# Interface edits in a minibinder against RimI

The target is ribosomal protein S18 acetylase RimI from Clostridia.

Target sequence: MNIRIATNEDCRSLAILKRRVWETTYRGIYPDEKLDKYDIDLNENKFKDMIKQQSQKLIVVLNDSEIIGYMSYGKILRAFDEHTHDIGLLYLAKEYQGKGIGLDLFQFAKNELKNQGVTAFIVSCNKYNLSAQQFYKKMGGQIIKVDEDNEDKSIPQVKFQFIN

Starting binder sequence: MTVEEAIAFLERQYPGMTPAQQARFLRLVRLYRETGDAKYLRGLASLAYEYAMNGGKISNRDALRLQMALNFPDGDFDEEPEDTVV

Modelled complex:
């Protein structure tokens, strides 16, 4: 299992991978029409924009030459209180989930941030994804915010703090 | 999953709930039936969340289905949450 910095040439594969992860995670949960409307071109451009940003690193996870996951980490564009850094995205293809790869990726990002002098960082995750919350609790995170359920269209988040 | 399917699912969990959760479930369902007010669906979502977080026997997939059905009964939500899938 290898990791490297994402390039623009990876972005279509990343958009396709994201669609696969959404399909295996949210089919039967989100309305079919929302999933069926997944826009590969839009998501490819979102990944290109992420690479263009200088505040965060986007890495790809490879099995041989196949991209099987991705992770982002670095400086938050909108700081939350005193926190300036986060891990933003962490996705694995279904067949690679539950095998300790997520732990290895989390530890890699945590060590990278530590080497940059970052003493504390945040992870935000979908409040309703309880296995993601359990993952970050197992990694030693402390919950510092739980968004209220409200009438707007956004899915609420839970913010975990980590101390290096 | 529809609102009614979500309520039926929670009904099947009822024997595993604490007495406080059971009383709260029955009250919220009654108030929702009487008023149609979405705040009581959000109350049921909060109950489901608490149940799942405190050792309730519910899969992550079903917990997510309940939350989406009860908090977004019209299916009208932004599709770009920050998320972790590991």

Every structure and effect reported here is computed rather than measured.

## The binder's tail and third helix

Step 1 edits the starting design, which is the reference until a variant improves on it, by changing Val85 to Leu. In the binder's C-terminal tail, Val85 rests against target Val21 and Tyr91 and forms backbone hydrogen bonds with target Leu90 and Leu92. With this edit, we see much looser predicted binding, and it is not kept. The variant has no reliable placement on the target, so contacts cannot explain why a slightly larger hydrophobic side chain costs so much here.

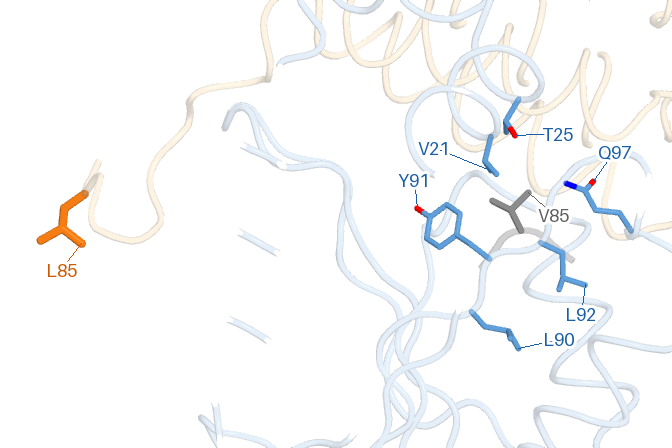
Val85 to Leu, overlaid on the reference pose, with the old side chain in gray, the new one in orange, and target residues including Val21 and Tyr91 in blue. In every panel, a dashed line is a polar contact in that particular model; only those that persist from model to model count as bonds in the text.

Step 2 changes Arg42 to Asn in helix 3, where the arginine only grazes target Asp149 and Glu151. The variant's modelled affinity is far lower than that of the reference, and its pose is uncertain. Asparagine is shorter and neutral, so it may forfeit an attraction to these acidic residues.

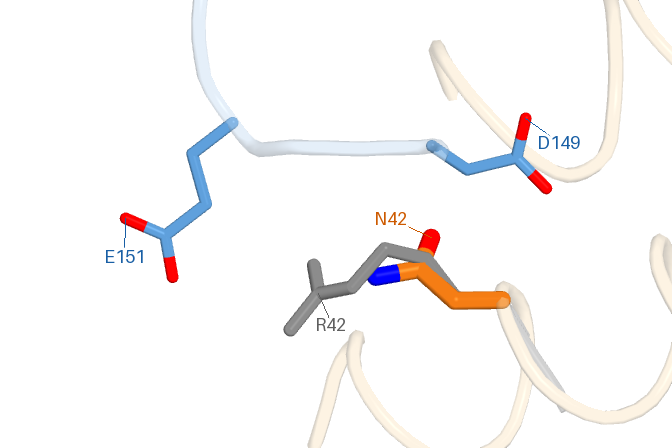
Arg42 to Asn on the reference pose, beside target Asp149 and Glu151.

Step 3 changes Gly75 to Ser in the loop that begins the tail, in marginal contact with target Pro31 and Lys34. Introducing serine sharply lowers predicted affinity and leaves no dependable pose. Glycine allows backbone angles that other residues disfavor, which may help the tail turn toward its site.

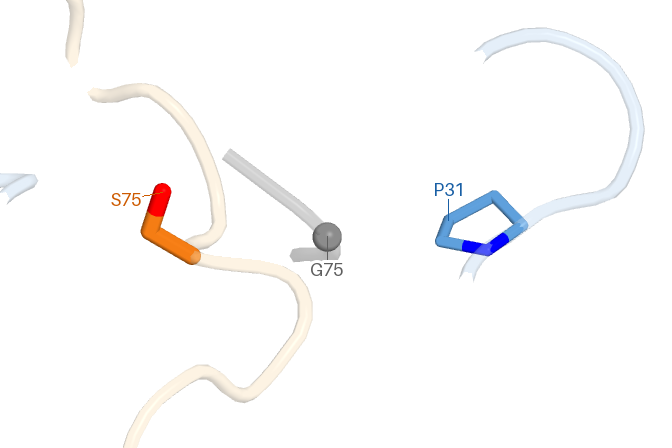
Gly75 to Ser on the reference pose, near target Pro31.

Step 4 combines Glu79 to Lys with Val85 to Leu. In the tail, Glu79 lies against target Trp22, and Val85 against target Val21 and Tyr91. Set against the reference, this variant is predicted to be a much weaker binder. Its placement is unresolved, and because Leu85 alone already causes a large loss, the effect of the charge reversal is unknown.

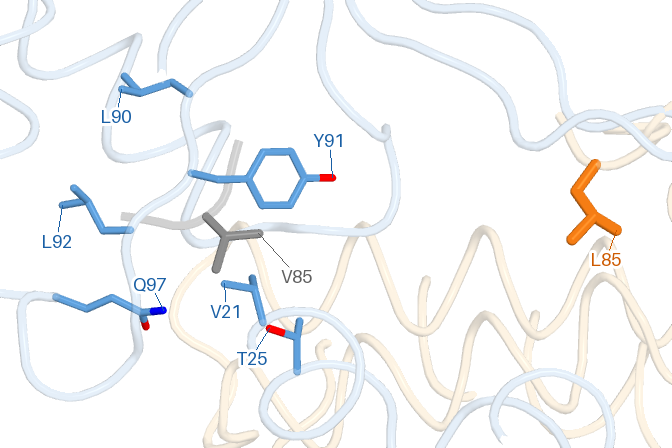
Val85 to Leu from the double variant, overlaid on the reference pose near target Val21, Thr25 and Tyr91.

Step 5 changes Arg42 to Gln, at the light contact with target Asp149 and Glu151. The prediction classes this edit as strongly affinity-lowering, with no trustworthy pose. Glutamine reaches farther than asparagine but is also neutral, suggesting that a longer polar side chain is not enough.

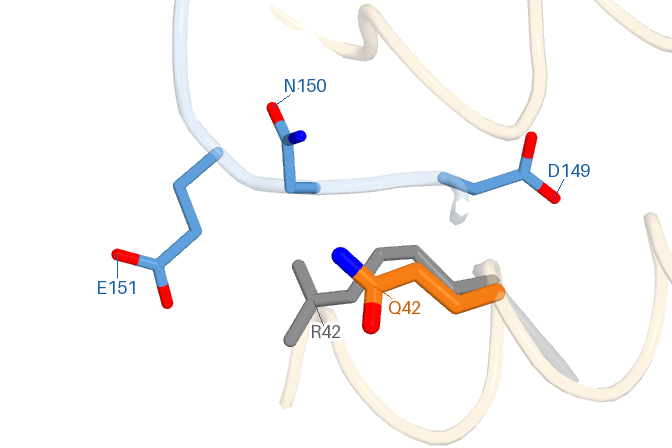
Arg42 to Gln on the reference pose, with target Asp149, Asn150 and Glu151.

Step 6 changes Tyr49 to Asp in helix 3. The tyrosine lies against target Lys127 and Leu130 and hydrogen-bonds to target Gln133. For this variant, computed affinity falls steeply, and no clear binding arrangement emerges. A short carboxylate probably cannot replace the ring's cover of Leu130, and it is costly to bury.

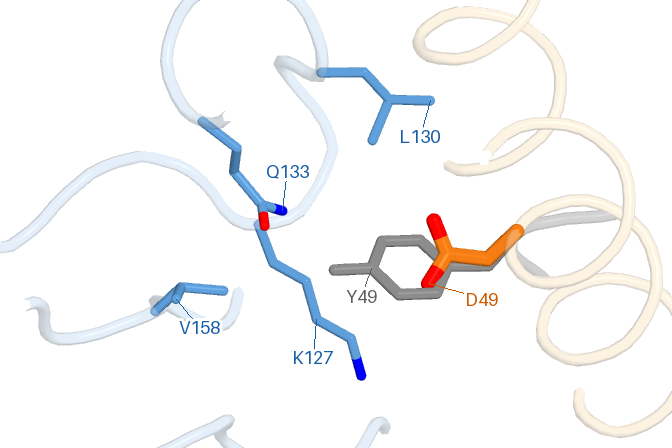
Tyr49 to Asp on the reference pose, with target Lys127, Leu130 and Gln133.

Step 7 changes Thr84 to Pro in the tail. The threonine sits among target Leu90, Ala132 and Tyr136, hydrogen-bonding to Tyr136 and, through its backbone, to target Asn129. With proline, we see far looser predicted binding and an unsettled pose. Proline has neither a hydroxyl nor a backbone NH and restricts the chain, any of which could disturb this anchor.

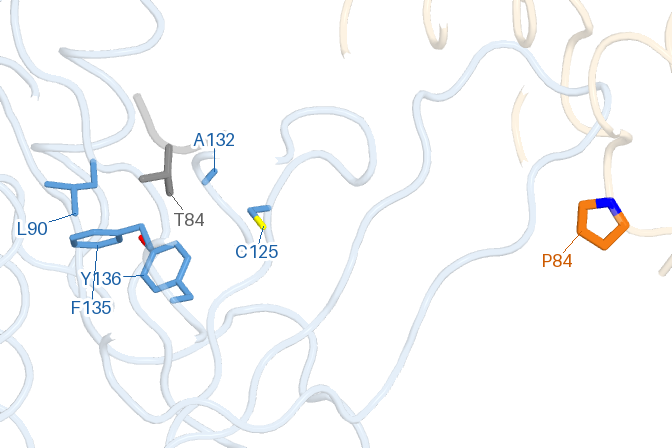
Thr84 to Pro on the reference pose, among target Leu90, Ala132 and Tyr136.

Step 8 changes Arg42 to Phe, putting an aromatic ring where arginine brushes target Asp149 and Glu151. Modelled affinity is much lower than for the reference. The variant cannot be placed with confidence, but a nonpolar ring is plausibly a poor partner for carboxylates.

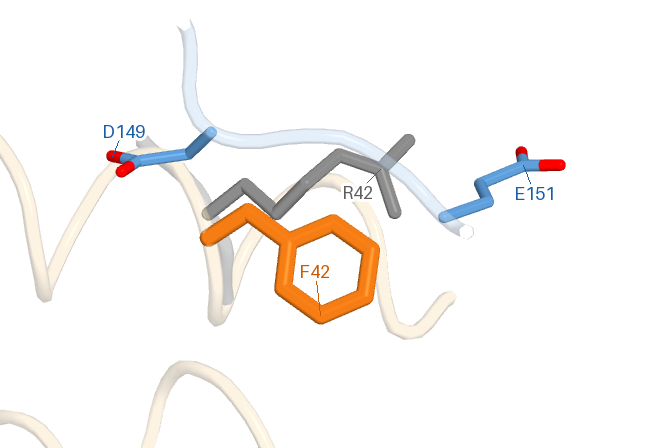
Arg42 to Phe on the reference pose, beside target Asp149 and Glu151.

Step 9 changes Arg42 to Leu, at the edge of the same acidic target pair. Introducing leucine greatly lowers predicted affinity, again without a reliable pose. Polar, aromatic and aliphatic replacements fare alike, which points to arginine's charge or reach, although its sparse contacts do not account for losses this large.

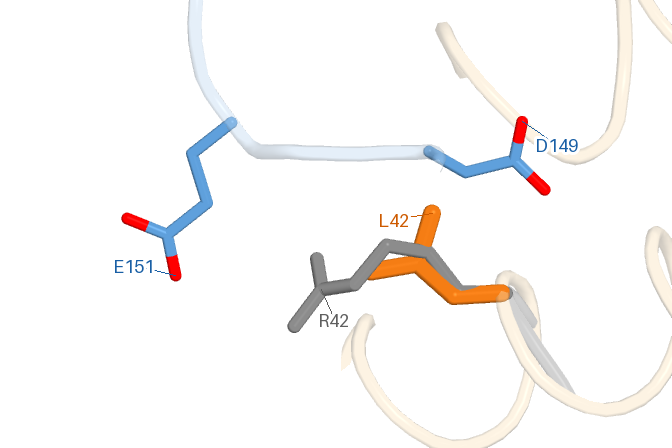
Arg42 to Leu on the reference pose, beside target Asp149 and Glu151.

Step 10 changes Glu79 to Phe, where the tail meets target Trp22. Compared with the reference, the variant is expected to be a far weaker binder. No credible pose shows the two rings stacking. Both edits tried here remove a negative charge, which may matter in a tail that runs past several target lysines.

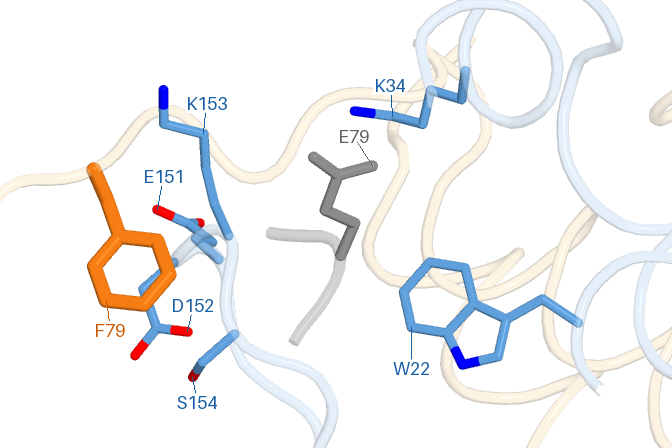
Glu79 to Phe on the reference pose, near target Trp22, Lys34 and Lys153.

## The binder's fourth helix and adjoining loop

Step 11, still on the starting design, changes Ala63 to Leu in helix 4, where alanine touches target Leu130. The edit is computed to be strongly affinity-lowering, and the bound geometry is uncertain. Leucine's shape may fit poorly in this setting, but there are no contacts to confirm that.

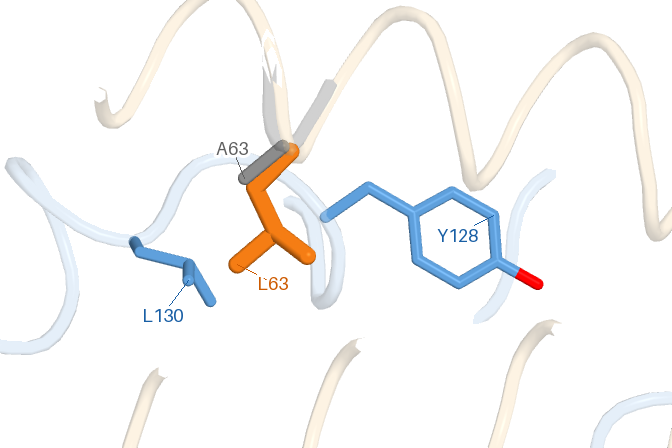
Ala63 to Leu on the reference pose, with target Tyr128 and Leu130.

Step 12 pairs Met68 to Pro with Phe77 to Pro. Met68, in helix 4, meets target Ile29, Tyr30, Tyr128 and Ile155. Phe77, in the following loop, contacts target Tyr30, Pro31, Lys34 and Ile155, and its backbone hydrogen-bonds to Lys34. For this variant, predicted affinity falls, and neither edit is kept.

Pro68 only skims target Ile29, and Pro77 retains just Ile155. Binder Tyr49 and Met53 leave target Leu130, and binder Asn71 loses its hydrogen bond to target Tyr128, although binder Arg42 and Ala45 settle against target Asp149. Lost hydrophobic surface and proline's strain on a helix are likely causes, but the two edits cannot be separated.

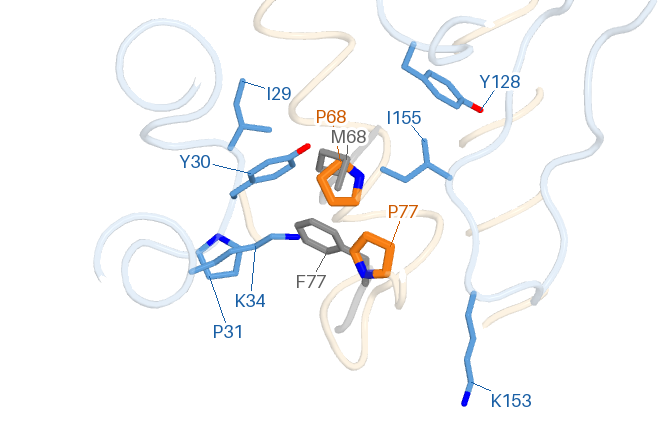
Met68 to Pro and Phe77 to Pro, with target Ile29, Tyr30, Pro31, Lys34, Tyr128 and Ile155.

Step 13 changes Met68 to Phe, within the patch formed by target Ile29, Tyr30, Tyr128 and Ile155. With this edit, we see tighter predicted binding, and the variant becomes the reference.

Phe68 keeps the same partners. Binder Leu64 trades target Tyr26 for Asn129, and binder Glu80 gains contact with target Asn126 and Ile155. A rigid ring probably fills this hydrophobic patch better than flexible methionine does.

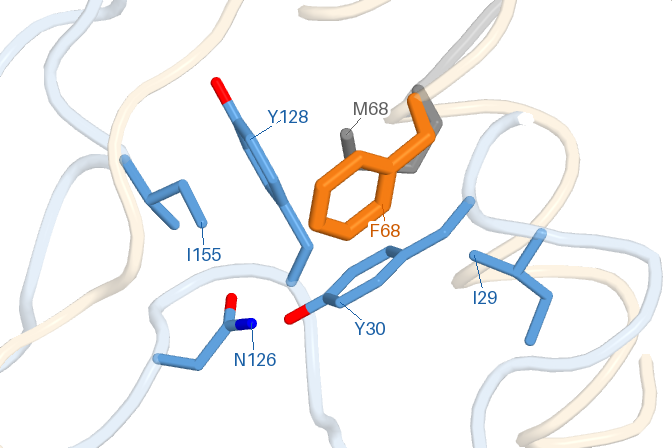
Met68 to Phe, among target Ile29, Tyr30, Tyr128 and Ile155.

Step 14 changes Asn71 to His at the end of helix 4. In the reference, the asparagine touches target Tyr128 and Asp149 and hydrogen-bonds to the tyrosine. The variant's modelled affinity is higher, so His71 is carried forward with Phe68.

The histidine hydrogen-bonds to target Asp149 and lies against both it and Pro156. Binder Arg42 now meets target Asp149 and bonds to the backbone of Asn150, while the backbone of binder Ala45 bonds to target Tyr128. Some packing is lost, including binder Met53 on target Leu130 and binder Phe68 on target Tyr128. The imidazole may suit this site by offering both a donor for the carboxylate and a flat surface for the proline.

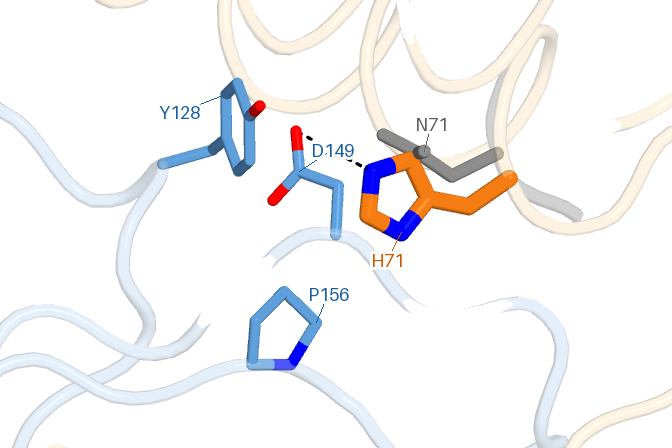
Asn71 to His, with target Tyr128, Asp149 and Pro156.

## Contacts at target Leu130 and along the binder's tail

Step 15 changes Ala63 to Arg, replacing the methyl group that rests on target Leu130. Introducing arginine lowers predicted affinity, and the reference stands.

Arg63 still touches Leu130, and binder Met53 regains contact there. Binder Arg42 gives up target Asp149 and Asn150 for a salt bridge with Glu151. A charged group may be unfavorable beside the hydrophobic leucine, though the contacts do not settle the cause.

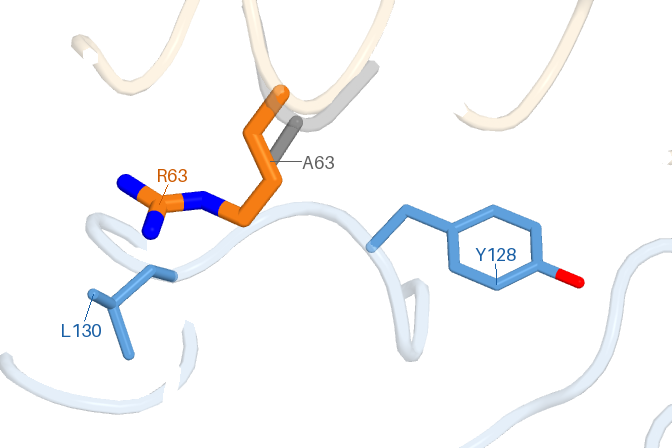
Ala63 to Arg, beside target Tyr128 and Leu130.

Step 16 changes Asp78 to Tyr in the tail, where the aspartate lies against target Lys153 and their backbones share a hydrogen bond. Set against the reference, the variant is predicted to be a much weaker binder and is dropped.

Tyr78 preserves both interactions and adds contact with target Ser154, while binder Arg42 loses its hold on target Asp149 and Asn150. That shift, or the removal of a negative charge near Lys153, may outweigh the extra packing.

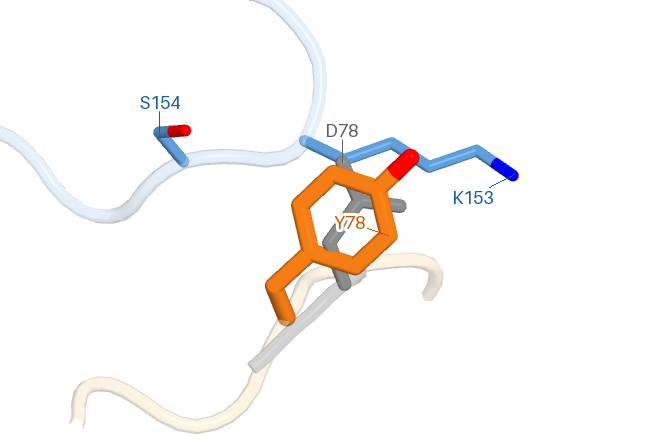
Asp78 to Tyr, with target Lys153 and Ser154.

Step 17 combines Ala63 to Ile with Val85 to Leu. Ala63 touches target Leu130, while Val85 contacts target Val21 and Tyr91 and pairs its backbone with target Leu90 and Leu92. The prediction classes the pair as affinity-enhancing, and both edits are kept.

Ile63 reaches target Tyr128 as well as Leu130. Leu85 exchanges target Val21 for Thr25, keeping Tyr91 and the backbone bonds. Binder Met53 returns to target Leu130, binder Asn60 bonds to target Asn129, and binder Arg42 swaps its bond to target Asn150 for a salt bridge with Glu151.

Broader hydrophobic packing is a plausible reason, but neither edit can be credited alone. Leu85 is strongly unfavorable in the starting design, so its effect may depend on Ile63, Phe68 or His71. Likewise, Leu63 appears only on the starting design, so its contrast with Ile63 need not reflect shape alone.

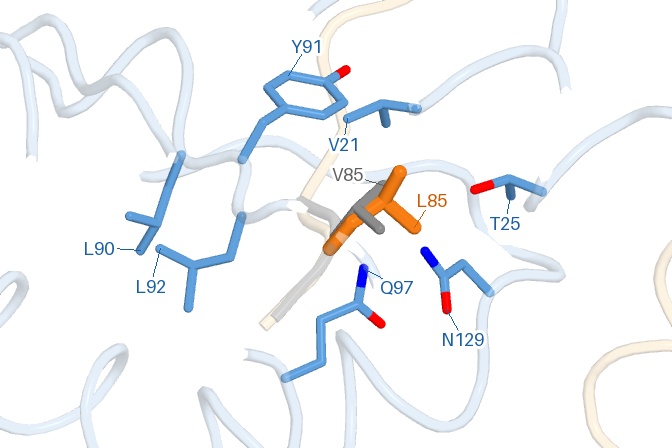
Val85 to Leu, with target Val21, Thr25, Leu90, Tyr91 and Leu92.

## The whole interface

The best design overall is the step 17 variant, carrying Ala63 to Ile, Met68 to Phe, Asn71 to His and Val85 to Leu. Its predicted binding is far stronger than that of the starting design, and its interface is modelled with confidence.

Final binder sequence: MTVEEAIAFLERQYPGMTPAQQARFLRLVRLYRETGDAKYLRGLASLAYEYAMNGGKISNRDILRLQFALHFPDGDFDEEPEDTLV

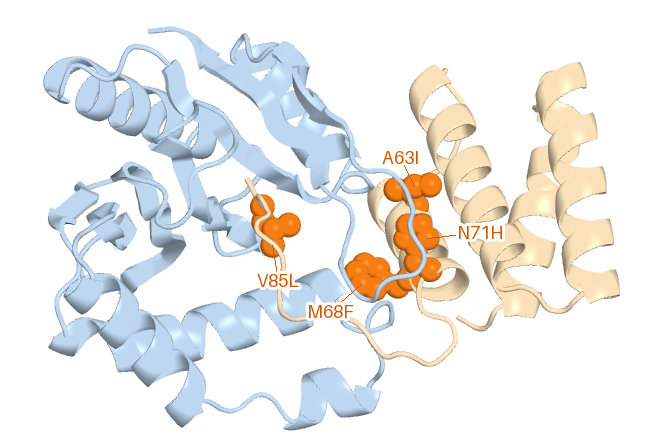
The final complex, with the target in pale blue, the binder in pale orange, and side chains that differ from the start as orange spheres.

On the binder's helices, the predictions favor a hydrophobic center with a polar edge. Phe68 covers target Ile29, Tyr30 and Ile155, while Tyr49 and Ile63 cover target Tyr128 and Leu130. Beside them, His71 supplies a hydrogen bond to target Asp149, and Arg42 a long, positive side chain for target Glu151.

In the tail, they favor glycine at 75, acidic residues at 78 and 79, and Thr84 bonded to target Tyr136. The backbone at 85 pairs with target Leu90 and Leu92, with leucine there favored only alongside the other retained edits. The predictions disfavor neutral replacements for Arg42, aspartate at 49, arginine at 63 (and leucine there, at least in the starting design), aromatic rings at 78 or 79, and proline at 84 or at 68 and 77 together.